# Antibody Fv variants against protein YffB

The target was protein YffB from Pseudomonadota.

Target sequence: MTQIFGIKNCDTIKKAKKWLDENQVEYTFHDYRVDGLDRNWLEKTESQLGWEKLLNQRGTTFRQLSDEQKHNLDRESAIELMLSAPAMIKRPVLIHNEQYFLGFKPADYEVIFNS

Starting Fv, numbered sequentially along each chain: VH: EVQLVESGGGLVQPGGSLRLSCAASGFTFRDYGMNWVRQAPGKGLEWVGEIFILPEEPTTHYAESVKGRFTISRDDSKNSLYLQMNSLKTEDTAVYYCARLGFPEGGGDDEDEEKAPWGQGTTVTVSS VL: DIVMTQTPLSLSVTPGQPASISCKSSQSLEFSKGNYYLNWVLQKPGQSPQRLIYEASNLDSGVPDRFSGSGSGTDFTLKISRVEAEDVGVYYCMQIKKPPTFGQGTKLEIK

Modelled complex:
Amino acid sequence: MTQIFGIKNCDTIKKAKKWLDENQVEYTFHDYRVDGLDRNWLEKTESQLGWEKLLNQRGTTFRQLSDEQKHNLDRESAIELMLSAPAMIKRPVLIHNEQYFLGFKPADYEVIFNS
Amino acid sequence: EVQLVESGGGLVQPGGSLRLSCAASGFTFRDYGMNWVRQAPGKGLEWVGEIFILPEEPTTHYAESVKGRFTISRDDSKNSLYLQMNSLKTEDTAVYYCARLGFPEGGGDDEDEEKAPWGQGTTVTVSS
Amino acid sequence: DIVMTQTPLSLSVTPGQPASISCKSSQSLEFSKGNYYLNWVLQKPGQSPQRLIYEASNLDSGVPDRFSGSGSGTDFTLKISRVEAEDVGVYYCMQIKKPPTFGQGTKLEIK
């Protein structure tokens, strides 16, 4: 069972899909903006990956947050930020055989799918 | 392989208009906010404006000195950044650089984020 | 706007000697513990700017290890342990927390 999560029209998502297609992996794609973003799913995903890895604090969306929103981040406030702006969730999130992975590199996927 | 190349500079009279272009290659252009930075002769660097994609609409910000006269746009399908300059003044005379100053929106790992290209610049001269 | 203040504005250094440039921001640049929206940029004579250091202390690829960045909050420093002739140019600190702003630059010359 392979699921990939993110936002369509992102080159990293397109590269991940292309790799999966070329390697004949059957998968589903979930777009946070089209298919929704479930709080329970995000809390589970955070518990597996950690909010500090999952939240993109380097991108423009995070940069434009107020100083109050950026200070004293913790698990609960990070989840609220990601629910309000899914662009701040690093992508793709890969769930393969109930294991969680973040980002795309061909070499990482080779290990994940050929182990 | 990461590269930015500006074009479109030249001599223009005060009150005139000019459009600059910046061609990007070697990185995932759509994932980055892009910036214009200028440098007047003998002066330091001055930020002009930025454009970034979140996630469906471009958002722009401008320095107060150019607000209302300059417009930044991008075409992600052509990996191109543009600066439309209207109502030009002699104080707009500068070398104009396009630059990637930030990190990608979708997140990425360190190797892509360790590159921060600036173009070679294109010269705009505003004089009578 | 976040004001960036560099000192000194000019340095003249004998080759092989150290150099140090200070940069102060009008607001904290911290975005997470130990991580800052502060870059250092070098413009060599006749060239376009190039980033040397990102997030206050990380050297870009290809930058010699005689360069180092340090600091926290609002106070940042660029150091060159032994200045070489190729290091001449204008050094800028810049922030990317809000719309980017630059320090006024520090011109480094060989004495």

All structures described here, and every gain, loss or lack of change in binding, were computed rather than measured.

## 1. VH Pro55→Glu and VL Glu55→Tyr

In the variant with VH Pro55→Glu and VL Glu55→Tyr, predicted recognition of the target was better than in the starting design. In CDR-H2, the proline had grazed target Arg33, and the glutamate made similarly faint contact with target Thr61 and Ala85. In CDR-L2, the tyrosine packed against target Arg58 in place of a salt bridge, and VH Glu113 also lost its bridge to that arginine.

These contacts did not readily explain the gain, and neither mutation was tested alone. The candidate became the parent, the best design so far and the basis for further mutation.

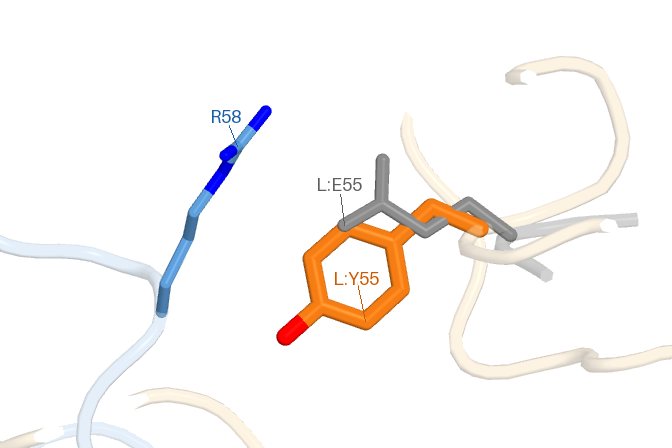
VL Glu55→Tyr beside target Arg58, with the old side chain in gray, the new one in orange and the target in blue. Throughout, dashed lines are the polar contacts of just the one model drawn; the text counts only contacts that most of the models share.

## 2. VH Glu105→Asp

Our calculations indicated that VH Glu105→Asp favored complex formation with the target. Like the parent's glutamate, this CDR-H3 aspartate lay against target Thr60 and Thr61 and hydrogen-bonded to their backbones and side chains. It added packing with target Ala87 and a hydrogen bond from its own backbone to target Asn56. Elsewhere, VH Glu55 now paired with target Arg33 and rested against target Ala85.

Aspartate carries the same carboxylate on a shorter arm, which probably fitted the threonine site more snugly. The mutation was carried forward.

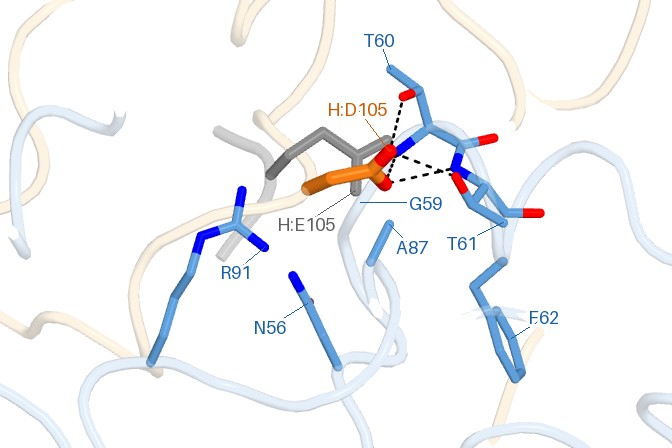
VH Glu105→Asp among target residues including Asn56, Thr60, Thr61 and Ala87.

## 3. VH Gly33→Ala and VL Tyr55→Glu

The candidate combining VH Gly33→Ala and VL Tyr55→Glu was expected to bind the target better than the parent. In CDR-H1, alanine just reached target Thr60, whereas glycine had made no lasting contact. The reversion in VL gave up a hydrogen bond to the backbone of target Arg58, but kept the packing and restored the salt bridge.

Charge pairing may have helped, as may a stiffer CDR-H1, although their shares could not be separated. Both directions of the VL 55 exchange had now appeared in improved candidates, a reminder that a mutation can ride along with its partner. Both mutations were kept.

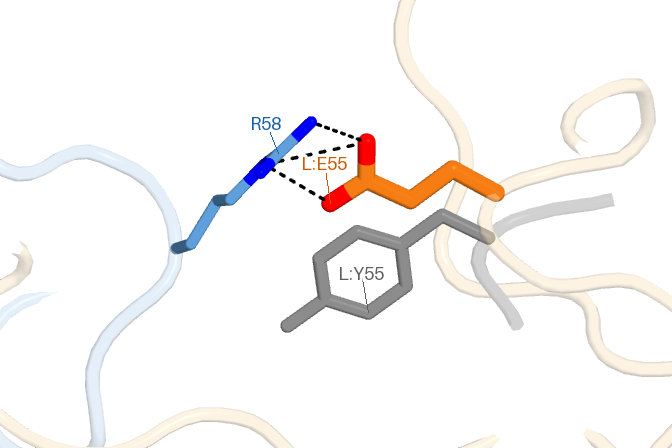
VL Tyr55→Glu next to target Arg58.

## 4. VH Phe52→Tyr and VH Gly107→Tyr

Applied to this parent, VH Phe52→Tyr with VH Gly107→Tyr was predicted to be highly detrimental to binding. Tyr52 in CDR-H2 sat against target Thr60 and Gln64 as phenylalanine had, and Tyr107 in CDR-H3, like glycine, only brushed target Asn56 and Lys90.

The differences lay elsewhere. VH Leu54 lost its packing with target Thr61 and Gln64, and VH Glu56 its packing with target Arg33, while VH Asp109 gained a salt bridge to target Arg58. The added hydroxyl at VH 52 may have displaced CDR-H2, but this pair alone could not establish that. The parent was retained.

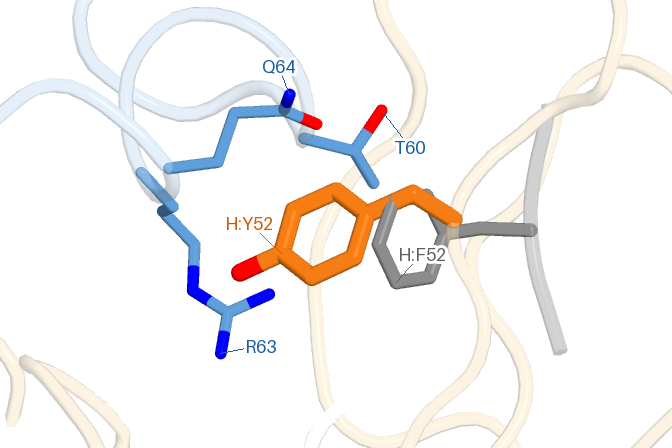
VH Phe52→Tyr with target Thr60, Arg63 and Gln64.

## 5. VH Gly107→Glu and VH Gly108→Arg

With VH Gly107→Glu and VH Gly108→Arg, modelled recognition of the target was essentially unchanged. Both CDR-H3 glycines had made only glancing contacts. VH Glu107 packed and formed a salt bridge with target Lys90, and its backbone hydrogen-bonded to target Thr12. VH Arg108 merely skirted target Asp11 and Thr12.

The cost of desolvating new charges or replacing flexible glycines may have offset the added interactions. Neither mutation was kept.

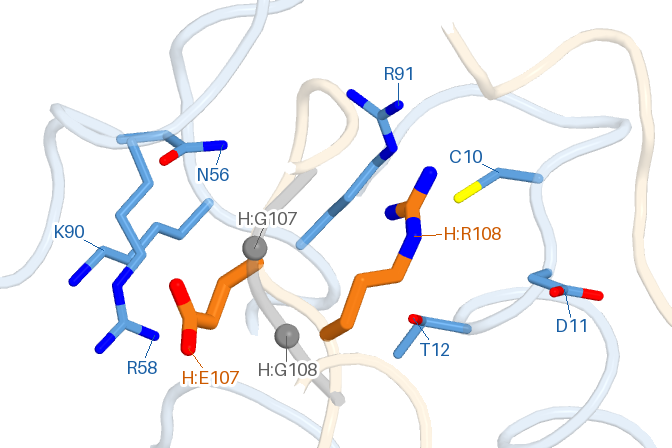
VH Gly107→Glu and Gly108→Arg near target Asp11, Thr12, Asn56, Lys90 and Arg91.

## 6. VL Phe31→His and VL Tyr37→Gln

Our calculations indicated that VL Phe31→His together with VL Tyr37→Gln disfavored complex formation. In CDR-L1, histidine stayed against target Phe62 but exchanged packing with target Gln57 for a hydrogen bond to its backbone. The tyrosine had lain along target Arg63 and hydrogen-bonded to target Lys70, and glutamine did neither. The backbone of VL Ile96 also lost its hydrogen bond to target Arg63.

Reduced support around that arginine was a plausible cause, though the histidine may have contributed. The candidate was set aside.

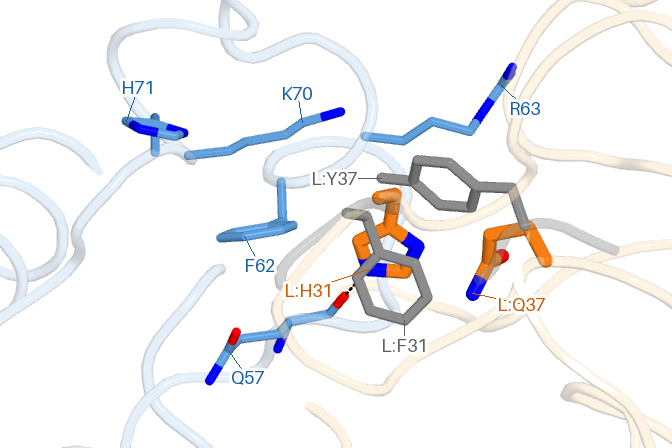
VL Phe31→His and Tyr37→Gln with target Gln57, Phe62, Arg63 and Lys70.

## 7. VH Leu54→Gly and VL Lys97→Ile

The variant carrying VH Leu54→Gly and VL Lys97→Ile was computed to bind worse than the parent. Glycine removed the CDR-H2 side chain that had covered target Thr61 and Gln64. In CDR-L3, isoleucine lost the lysine's salt bridge to target Asp67 and its backbone hydrogen bond to target Arg63. VH Glu56 also separated from target Arg33.

Either the lost packing or the lost charge pairing could have been responsible, and new contacts from VH Asp110 to target Thr12 and Lys15 evidently did not compensate. Both mutations were dropped.

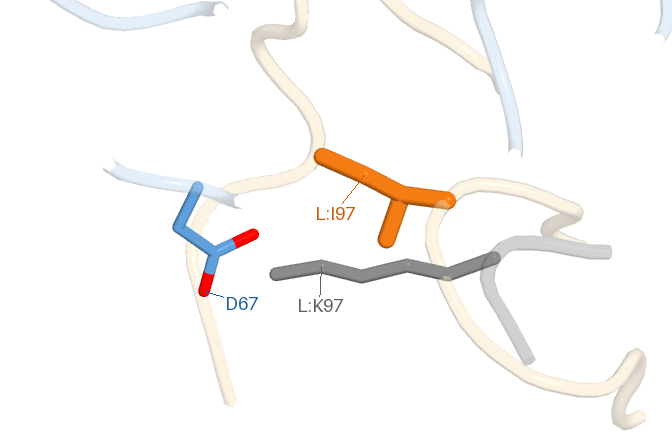
VL Lys97→Ile beside target Asp67.

## 8. VH Glu114→Leu

On its own, VH Glu114→Leu was predicted to be beneficial for binding the target. The CDR-H3 glutamate had no persistent target partner, whereas leucine packed against target Arg58. In the same loop, VH Asp110 gained a hydrogen bond to target Thr12 and a salt bridge to target Lys15, and VH Asp112 settled against that lysine. VH Pro104 lost a backbone hydrogen bond to target Asn56.

Arginine offers a hydrocarbon stem as well as a charge. Leucine probably exploited that surface, and removing an acid may have eased repulsion within this very acidic loop. The candidate became the parent.

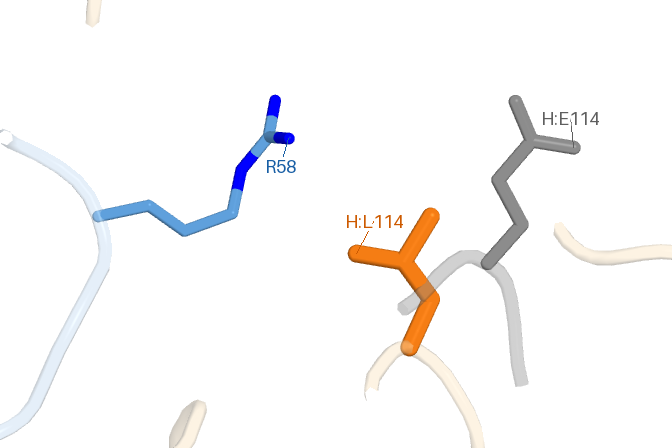
VH Glu114→Leu next to target Arg58.

## 9. VH Asp105→Ser and VL Glu55→Ser

In the variant with VH Asp105→Ser and VL Glu55→Ser, predicted recognition was far poorer. VH Ser105 still hydrogen-bonded to target Thr61, but lost the bonds to the backbone of target Thr60 and Thr61 and the surrounding packing. VH Phe103 lost its main-chain bond to target Thr60 as well. VL Ser55 no longer engaged target Arg58, although VH Asp109 switched to that arginine from target Lys105.

Small, neutral serine apparently could not replace a carboxylate at one or both sites. The parent stayed as it was.

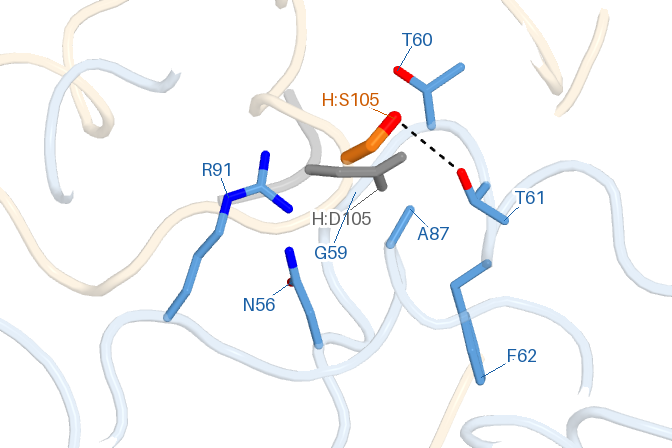
VH Asp105→Ser among target Asn56, Thr60, Thr61, Ala87 and Arg91.

## 10. VH Pro104→Tyr

The calculations indicated that VH Pro104→Tyr strongly disfavored complex formation. Proline had only skimmed target Asn56, Gly59 and Thr60, and the tyrosine backbone gained hydrogen bonds to target Asn56 and Arg58. However, neighboring VH Phe103 shifted from target Arg58 to Arg63 and lost its main-chain bond to target Thr60.

Proline restricts the backbone, so its value probably lay in shaping CDR-H3 for its neighbors. The mutation was not kept.

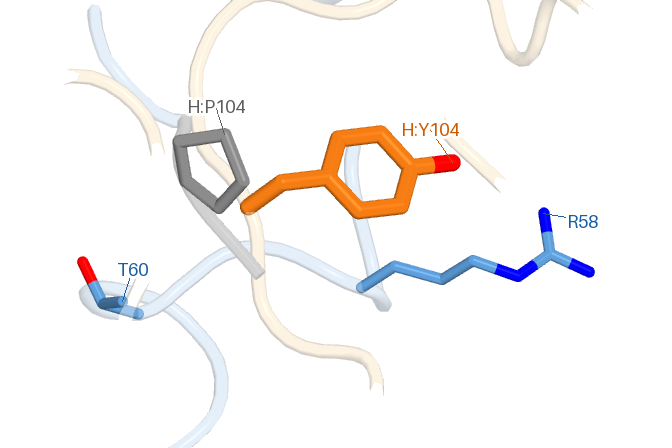
VH Pro104→Tyr with target Arg58 and Thr60.

## 11. VL Asn58→Asp

The VL Asn58→Asp variant was expected to bind about as well as the parent. This CDR-L2 asparagine had been at the fringe of target Arg58, and aspartate made no stable contact, while VH Asp109 lost its salt bridge to target Lys105. An acid merely close to an arginine seemed to offer little, and the parent was retained.

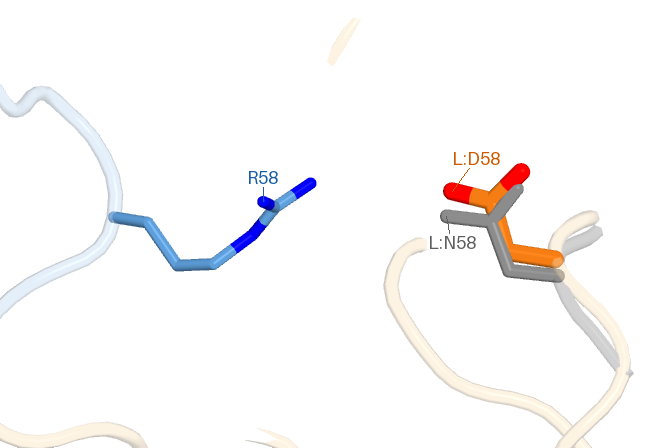
VL Asn58→Asp near target Arg58.

## 12. VH Gly107→Tyr

Applied alone, VH Gly107→Tyr was predicted to be neutral for binding. Where glycine had hardly met the target, the ring packed against target Thr12, Lys90, Leu102 and Gly103. The extra contacts brought no clear benefit, and the mutation was not carried forward.

This tolerance pointed to VH Phe52→Tyr as the likelier cause of the large loss in candidate 4, although the parent and the contacts of VH Tyr107 differed there.

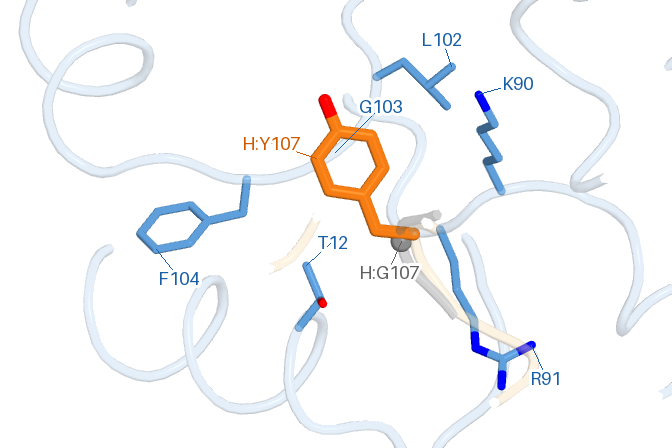
VH Gly107→Tyr among target Thr12, Lys90, Leu102 and Gly103.

## 13. VH Asp105→Tyr

In the VH Asp105→Tyr variant, computed recognition of the target was much poorer. The aspartate's whole network with target Thr60, Thr61, Ala87 and Arg91 disappeared, and tyrosine hydrogen-bonded to target Arg33 instead. VH Phe103 again lost its main-chain bond to target Thr60, and VH Thr28 lost contacts with target Asn9 and Lys14.

A bulky, uncharged ring probably could not occupy a site suited to a compact carboxylate. Aspartate was retained.

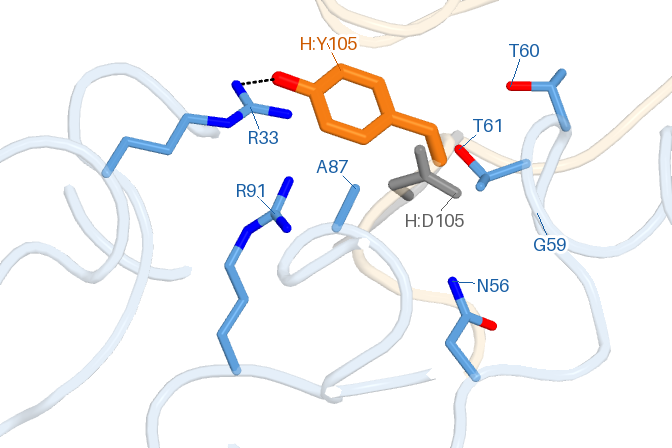
VH Asp105→Tyr with target Arg33, Thr60, Thr61, Ala87 and Arg91.

## 14. VL Lys97→Tyr

Our calculations indicated that VL Lys97→Tyr was neutral toward complex formation. Tyrosine replaced the salt bridge to target Asp67 with a hydrogen bond and lay against target Asp67 and Lys70, while adjacent VL Lys98 took over the bridge. VL Tyr37 lost its hydrogen bond to target Lys70 but gained one to the backbone of target Gln57.

These exchanges probably balanced out, and the parent was left unchanged.

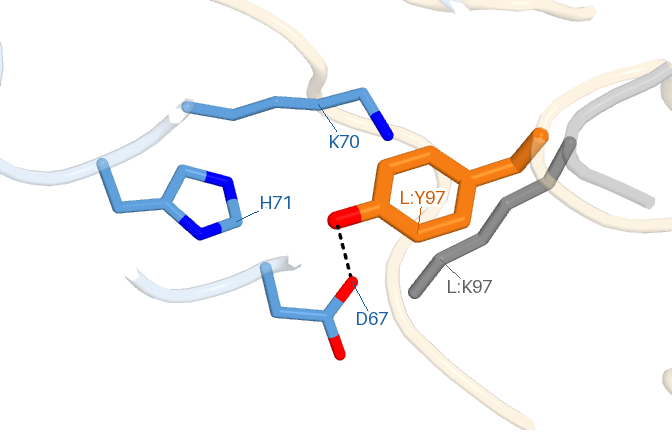
VL Lys97→Tyr beside target Asp67, Lys70 and His71.

## 15. VH Arg30→Trp and VH Glu55→Gln

The candidate with VH Arg30→Trp and VH Glu55→Gln was predicted to bind about as well as the parent. In CDR-H1, tryptophan rested on target Asn9, where arginine had lacked a steady partner. Glutamine stayed against target Ala85 but traded the salt bridge with target Arg33 for a hydrogen bond to the backbone of target Ser84. The bridge from VH Asp109 to target Lys105 was also lost.

The mutations may each have been neutral or may have cancelled. Neither was kept.

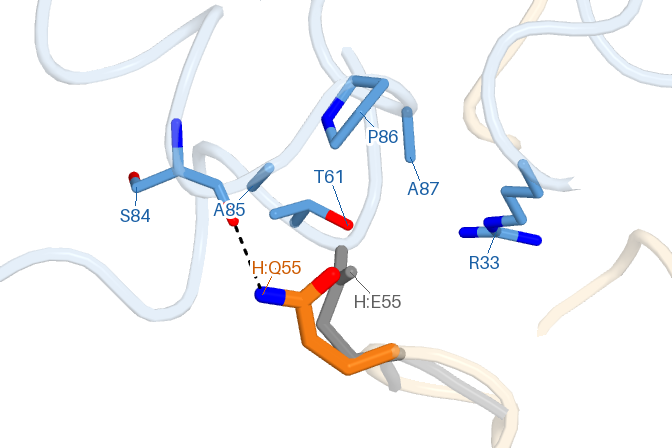
VH Glu55→Gln with target Arg33, Ser84 and Ala85.

## The resulting design

Candidate 8 was the best overall, with far better predicted binding than the start and a confidently modelled interface. It carried VH Gly33→Ala, Pro55→Glu, Glu105→Asp and Glu114→Leu, with VL back at its starting sequence.

Final Fv: VH: EVQLVESGGGLVQPGGSLRLSCAASGFTFRDYAMNWVRQAPGKGLEWVGEIFILEEEPTTHYAESVKGRFTISRDDSKNSLYLQMNSLKTEDTAVYYCARLGFPDGGGDDEDELKAPWGQGTTVTVSS VL: DIVMTQTPLSLSVTPGQPASISCKSSQSLEFSKGNYYLNWVLQKPGQSPQRLIYEASNLDSGVPDRFSGSGSGTDFTLKISRVEAEDVGVYYCMQIKKPPTFGQGTKLEIK

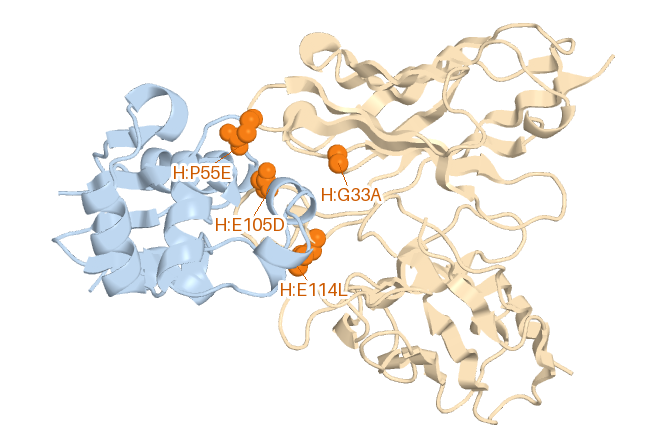
The whole final complex, with the target in pale blue, the binder in pale orange and side chains that differ from the start as orange spheres.

## What the target wants from a binder

The predictions favored a CDR-H3 fitted closely to target Thr60 and Thr61, with a short carboxylate at VH 105 and proline at VH 104. Each large loss involving these positions also broke the main-chain bond from VH Phe103 to target Thr60. Around target Arg58, the preferred design combined nonpolar packing from VH Phe103 and Leu114 with the charge of VL Glu55.

Paired mutations gave less direct support for phenylalanine at VH 52 and leucine at VH 54 over target Thr60, Thr61 and Gln64, and for VL Phe31 and Tyr37 against target Gln57 and Arg63. VL 97 accepted lysine or tyrosine, both of which engaged target Asp67.

The predictions argued against tyrosine at VH 104 or 105, and probably at VH 52, and against trimming engaged side chains to serine or glycine. Extra bulk or charge at VH 107 and 108, or an acid at VL 58, was tolerated without predicted gain.